Point mutations in a nanobody against a MerR family transcriptional regulator

The target is a MerR family transcriptional regulator from Leptolyngbya sp. FACHB-261.

Target sequence: MRLTQILQPQLCISVSSIARFLGIPEQMICRYEHWPHQLFVHRKDRGGQLVSYRVFAEWVEACAKTIQACADLRVLEWLGQVIRAECQRFDYSEPVVEKWRQLWRQQHYQLRVTRALAAKTASTPSQGLGQS

Starting nanobody, numbered sequentially along the chain: EVQLVESGGGLVQPGRSLTLSCAASGFTFGLGFSGWYRQAPGKQRELVAAILFGAPYYADSVKGRFTISRDNAKNSIYLQMNSLRPEDTALYYCAASDADRPSYFYWGQGTQVTVSS

Co-folded model of the target and the binder:
Amino acid sequence: MRLTQILQPQLCISVSSIARFLGIPEQMICRYEHWPHQLFVHRKDRGGQLVSYRVFAEWVEACAKTIQACADLRVLEWLGQVIRAECQRFDYSEPVVEKWRQLWRQQHYQLRVTRALAAKTASTPSQGLGQS
Amino acid sequence: EVQLVESGGGLVQPGRSLTLSCAASGFTFGLGFSGWYRQAPGKQRELVAAILFGAPYYADSVKGRFTISRDNAKNSIYLQMNSLRPEDTALYYCAASDADRPSYFYWGQGTQVTVSS
């Protein structure tokens, strides 16, 4: 499983982000589409081009959201391996890697605490909000 | 009020198939975590399969036999269970978390799957 397969379905790259990356006005962009592996951009001045999702802040934030939405320790550990393989395959700045690492550690801790609290209350079935 | 309601459990012979369904109300399966857990008598509850933003995860014991899917129009997740074995006998739970509250976890009541010759 590659990180792109996890993140692409949730990505919404803005036209302003695309224009800023390409160094062109927004009105130069005829259309763009979120393809499975790359962003397709059709420009008035040169036709179609493919752009890596990895150049956009939305990519970094989508990974951050995915870490924070992970609700199981085994799945979070699996996601950690997917992200590690991503960082070995592509060049990421250290601030991005550290952001993802810190969020992963925070989520891991939170899931351990939540699991411990749920175990204390599991003698009576509950639904909805936890102990509140 | 959030409810997750499982269905599709039953008694089946080894090698047969079942499809479990989980319908949600008061909650929308979406960008959050959702999945299937099981608990056999005398054992701890374990993750079977999950969906994280459209990507499936499977426990090693079920890879190649079970398939998780989501139908957003019906606000439901499914577990297709093929080549069932006696060790798959358990109470199966649907579970989900809200993307906005990832530490908050909803459970269904469970549906029993019994695999016996």

All structures and binding effects below come from computation rather than measurement.

1. The first mutant is F33→S, in CDR1, where the phenylalanine rests against target A71, D72 and V75. In this variant, the predicted interaction is greatly weakened. No reliable bound structure emerges, but a small polar serine probably cannot cover the surface the ring does. The starting sequence remains the working design.

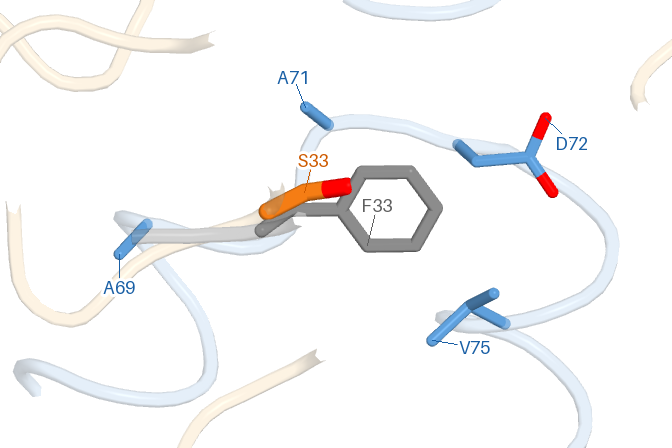
F33→S near target A69, A71, D72 and V75, with the old side chain gray, the new one orange and target residues blue. Throughout, dashed lines are the polar contacts of just the one model drawn; the text goes by what most predictions agree on, which may be fewer bonds.

2. Y57→Q replaces a CDR2 tyrosine that lies against V75 and W78 on a target helix. It is worth a look because it severely impairs modelled binding. The nanobody cannot be placed with confidence, possibly because a flexible amide is a poor partner for valine and tryptophan. The mutation is dropped.

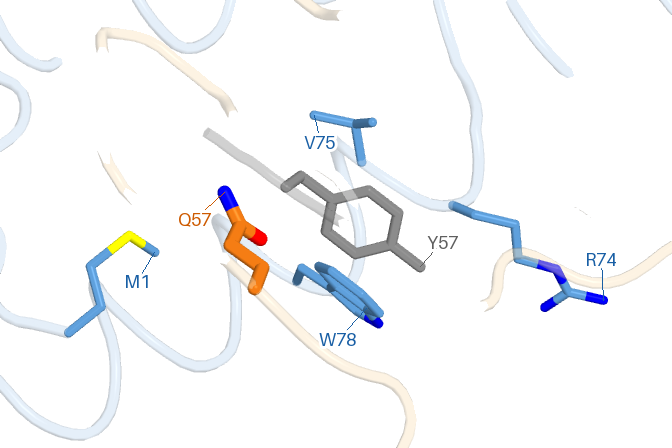
Y57→Q near target M1, R74, V75 and W78.

3. L52→Q changes a CDR2 leucine in contact with target T66 and C70. Predicted binding drops steeply, so the leucine stays. There is no dependable complex to inspect, but since glutamine is similar in size, its polarity is the likely problem.

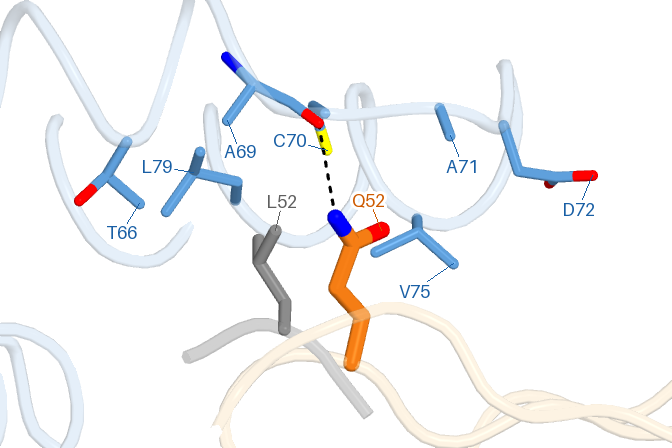
L52→Q with target T66, A69, C70, V75 and their neighbours.

4. F105→L swaps out a CDR3 ring that touches A71 in a target loop. The mutation is predicted to make the nanobody bind better. Leucine still meets A71, but the binder shifts: its L52 gains target V75, its F53 trades target A69 for L7, and its L47 leaves target D72. A less bulky side chain may let the surfaces settle together more comfortably. F105→L joins the working design.

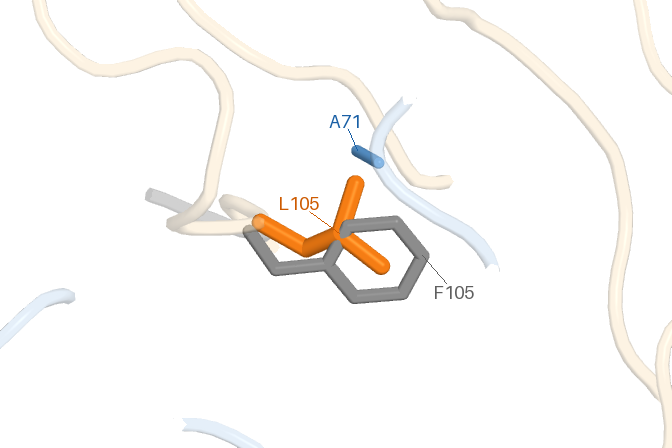
F105→L beside target A71.

5. F33→L puts an aliphatic side chain where the CDR1 ring covers target A71, D72 and V75. Under this mutation, computed affinity moves downward. Leucine reaches the same residues, although binder L31 loses target Q10. Hydrophobicity apparently preserves some of what serine loses, without matching a broad, flat ring. The working design keeps F33.

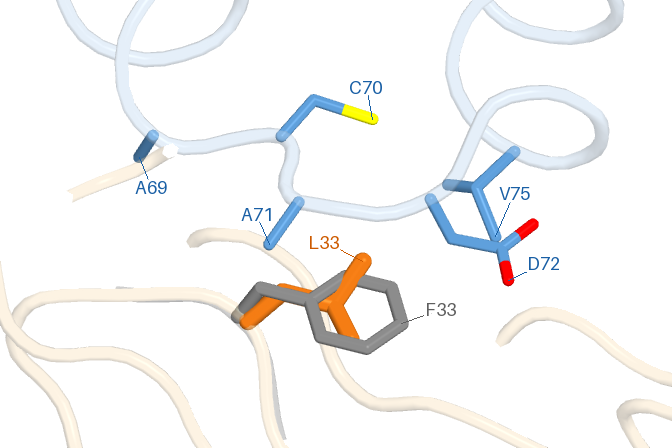
F33→L with target A69, C70, A71, D72 and V75.

6. S103→T adds a methyl group to a CDR3 serine that only grazes target Q107, Q110, L111 and T114. In this variant, the modelled interaction is essentially preserved. Threonine leans on target Q110 and L111, while binder L52 loses target V75. The new packing may be too peripheral to matter, and the mutation is not carried forward.

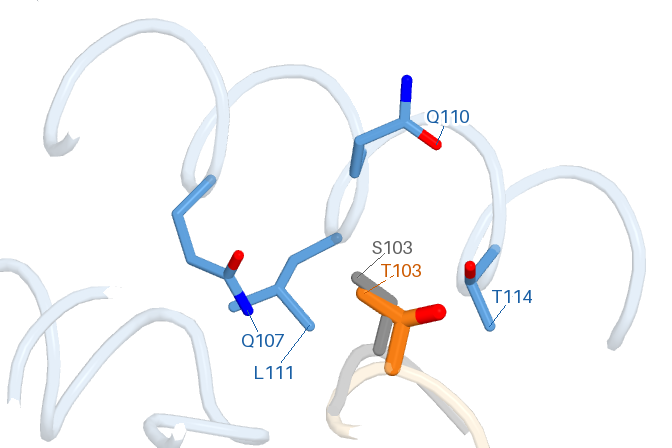
S103→T facing target Q107, Q110, L111 and T114.

7. F33→I again replaces the ring over target A71, D72 and V75. Its predicted effect is a severe loss of binding, with no trustworthy bound arrangement. Isoleucine is the same size as leucine yet fares worse, which suggests that branching next to the backbone fits badly here, on top of the cost of losing the ring. Binder F33 stays.

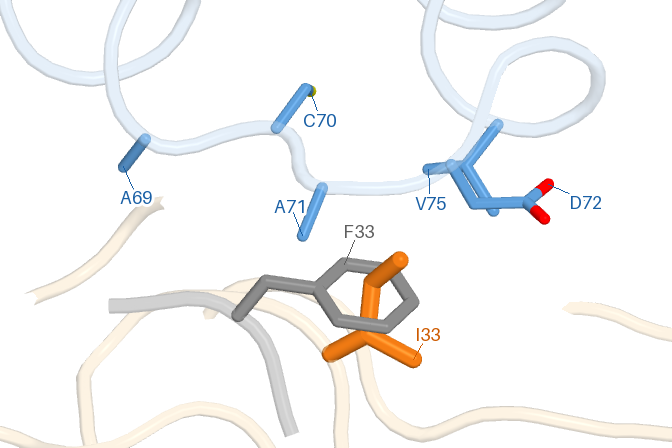
F33→I with target A69, C70, A71, D72 and V75.

8. L105→M exchanges the CDR3 leucine on target A71 for an unbranched hydrophobic residue. Expected binding stays about level. Methionine keeps that contact, though binder L31 loses target Q10 and binder L52 loses target A69 and V75. Either nonaromatic side chain seems to suit this spot better than the bulkier phenylalanine. Leucine remains in the working design.

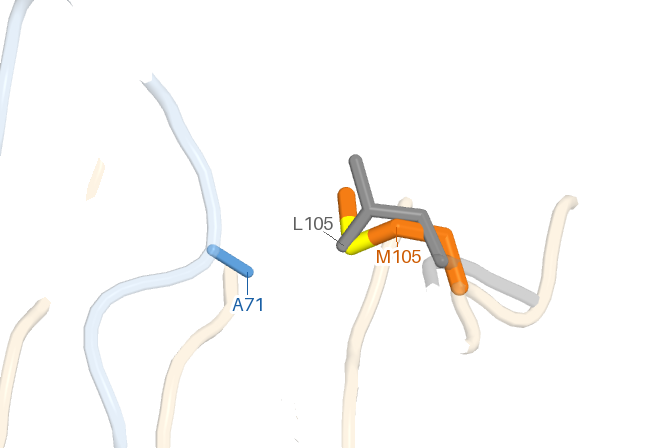
L105→M beside target A71.

9. S103→Y puts a large ring where serine skims target Q107, Q110, L111 and T114. The mutant is predicted to bind much as before. Tyrosine lies against target Q107 and Q110, and binder L52 loses target V75. Extra bulk against these polar side chains appears to earn little, so serine is retained.

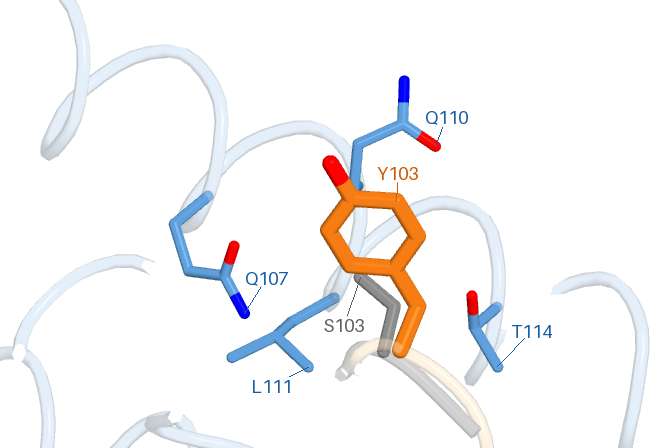
S103→Y facing target Q107, Q110, L111 and T114.

10. S103→G removes the side chain that brushes that same target stretch. Computed affinity hardly moves. Glycine makes no lasting contact, binder F53 trades target L7 for A69, and binder L52 and P102 lose target V75 and Q68, respectively. The serine side chain looks dispensable, but deleting it brings no gain and the working design is unchanged.

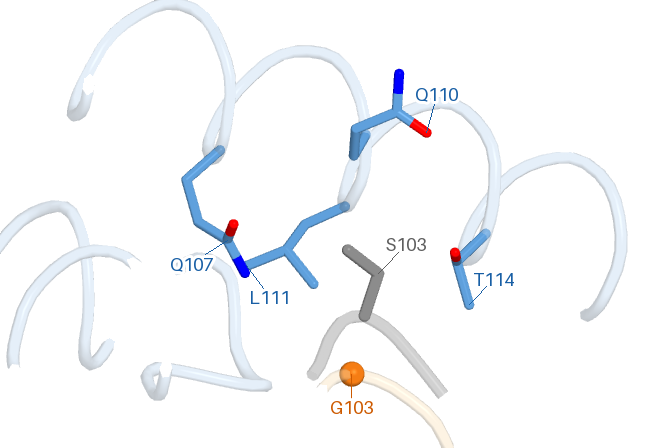
S103→G facing target Q107, Q110, L111 and T114.

11. S97→R gives a long, charged side chain to a CDR3 position in marginal contact with target A69 and A71. The predicted interaction is preserved at about the same strength. Arginine hydrogen-bonds to the backbone of target Q68, A69 and C70 and rests on A71, while binder P102 loses target Q68 and A69. The lost packing and the cost of stripping water from a charge may cancel out the new bonds. The mutation is not kept.

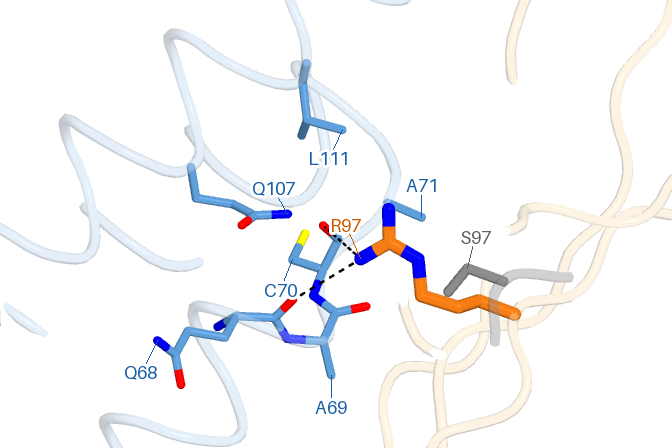
S97→R with target Q68, A69, C70, A71, Q107 and L111.

12. A55→L enlarges a CDR2 alanine that sits against target I6. This one deserves attention because it sharply impairs predicted binding. Without a credible complex the cause is uncertain, but there may be room for little more than a methyl group. Alanine stays.

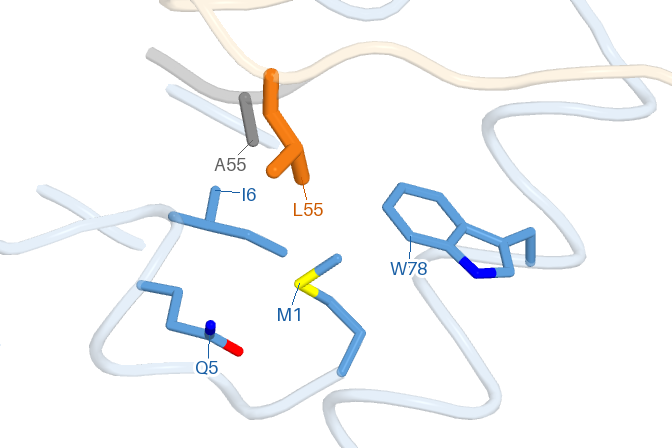
A55→L near target M1, Q5, I6 and W78.

13. Y57→M replaces the CDR2 ring on target V75 and W78 with a flexible hydrophobic chain. Modelled binding drops. Methionine keeps W78 but touches target R74 instead of V75. Elsewhere, binder Y37 gains packing on target D72, and binder F53 trades target L7 for A69. The loss is milder than with glutamine, suggesting that nonpolar character helps and a ring helps more. The mutation is set aside.

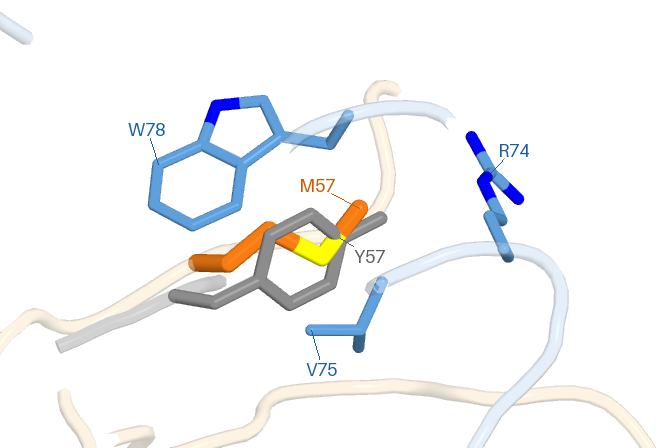
Y57→M with target R74, V75 and W78.

14. S103→H puts an imidazole where serine lightly touches target Q107, Q110, L111 and T114. The nanobody is expected to bind about the same. Histidine rests on target Q110 with no contact changes elsewhere, which fits a tolerant position at the edge of the interface. Serine stays in place.

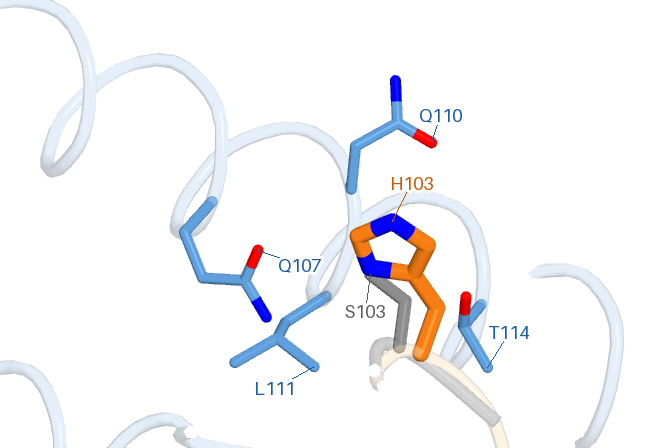
S103→H facing target Q107, Q110, L111 and T114.

15. Y57→F removes the hydroxyl from the ring lying on target V75 and W78. Under this mutation, predicted affinity moves upward. Phenylalanine keeps both partners, while binder F53 trades target L7 for A69 and binder L52 loses target V75. Taken with glutamine and methionine, this suggests that the patch favors a nonpolar aromatic ring, perhaps because a hydroxyl is costly to bury there. Y57→F joins F105→L in the working design.

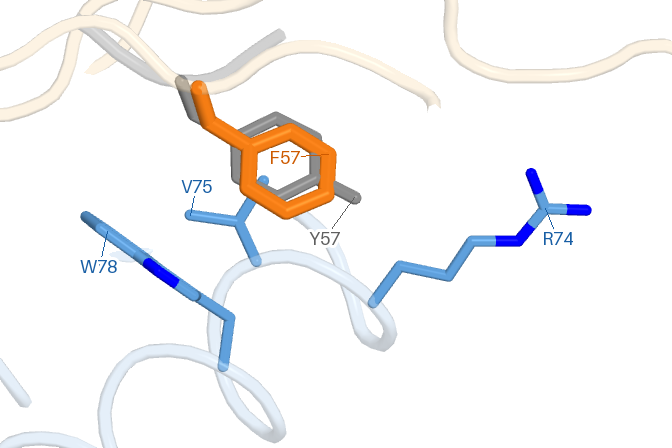
Y57→F with target R74, V75 and W78.

16. D100→G removes a CDR3 aspartate that has no persistent contact with the target. In this variant, the computed interaction is weakened. Glycine makes no steady contact either, so the contacts do not explain the result. The loop may simply become too flexible. The aspartate is kept.

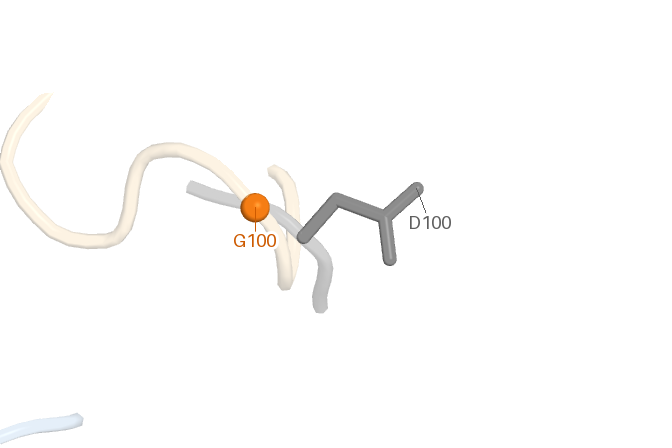
D100→G, with no target residue near enough to be drawn.

17. P56→T changes a CDR2 proline in glancing contact with target M1 and W78. It leaves predicted binding roughly where it is. Threonine just brushes target M1, while binder F53 gains target I6, binder G54 forms a backbone-to-backbone hydrogen bond with that same I6, and binder A55 reaches target W78. Losing proline's rigidity may offset these additions. The mutation is not adopted.

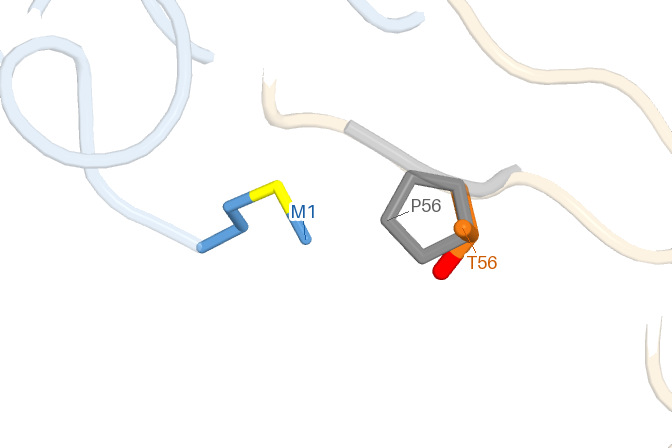
P56→T beside target M1.

The best design overall is mutant 15, which carries F105→L and Y57→F. It is predicted to bind far better than the starting nanobody, with moderate confidence in the modelled interface.

Final sequence: EVQLVESGGGLVQPGRSLTLSCAASGFTFGLGFSGWYRQAPGKQRELVAAILFGAPFYADSVKGRFTISRDNAKNSIYLQMNSLRPEDTALYYCAASDADRPSYLYWGQGTQVTVSS

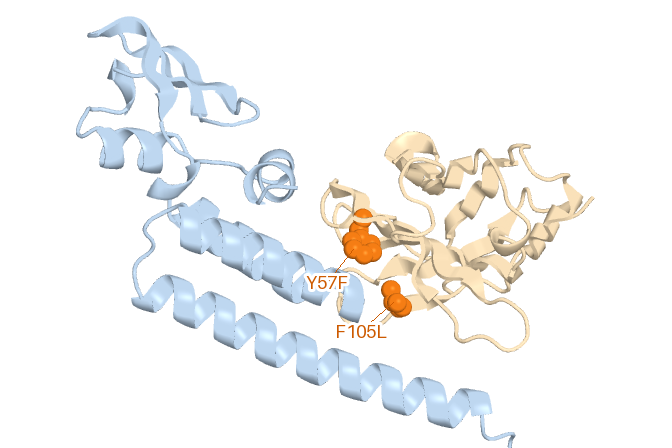
The whole final complex, with the target pale blue, the binder pale orange and the mutated side chains F57 and L105 as orange spheres.

Against this target, the predictions favor closely fitted hydrophobic side chains along the stretch from T66 to W78. Of the residues tried, phenylalanine does best at binder position 33, over target A71, D72 and V75, and at position 57, against target V75 and W78. Binder position 52 favors leucine over glutamine against target T66, A69 and C70. Position 105 prefers leucine or methionine on target A71, and position 55 prefers the small alanine beside target I6.

Binder L31 and F53 add further packing, and binder Y37 hydrogen-bonds to target D72, but no mutant tests their importance. Binder S103 hydrogen-bonds to target Q107 in the final model, although every substitution tried there is about neutral.

The predictions argue against losing the rings at binder positions 33 and 57, making 52 polar, enlarging 55 or turning D100 into glycine. Extra contacts alone, as seen at binder positions 97 and 103 or around 56, do not raise predicted affinity.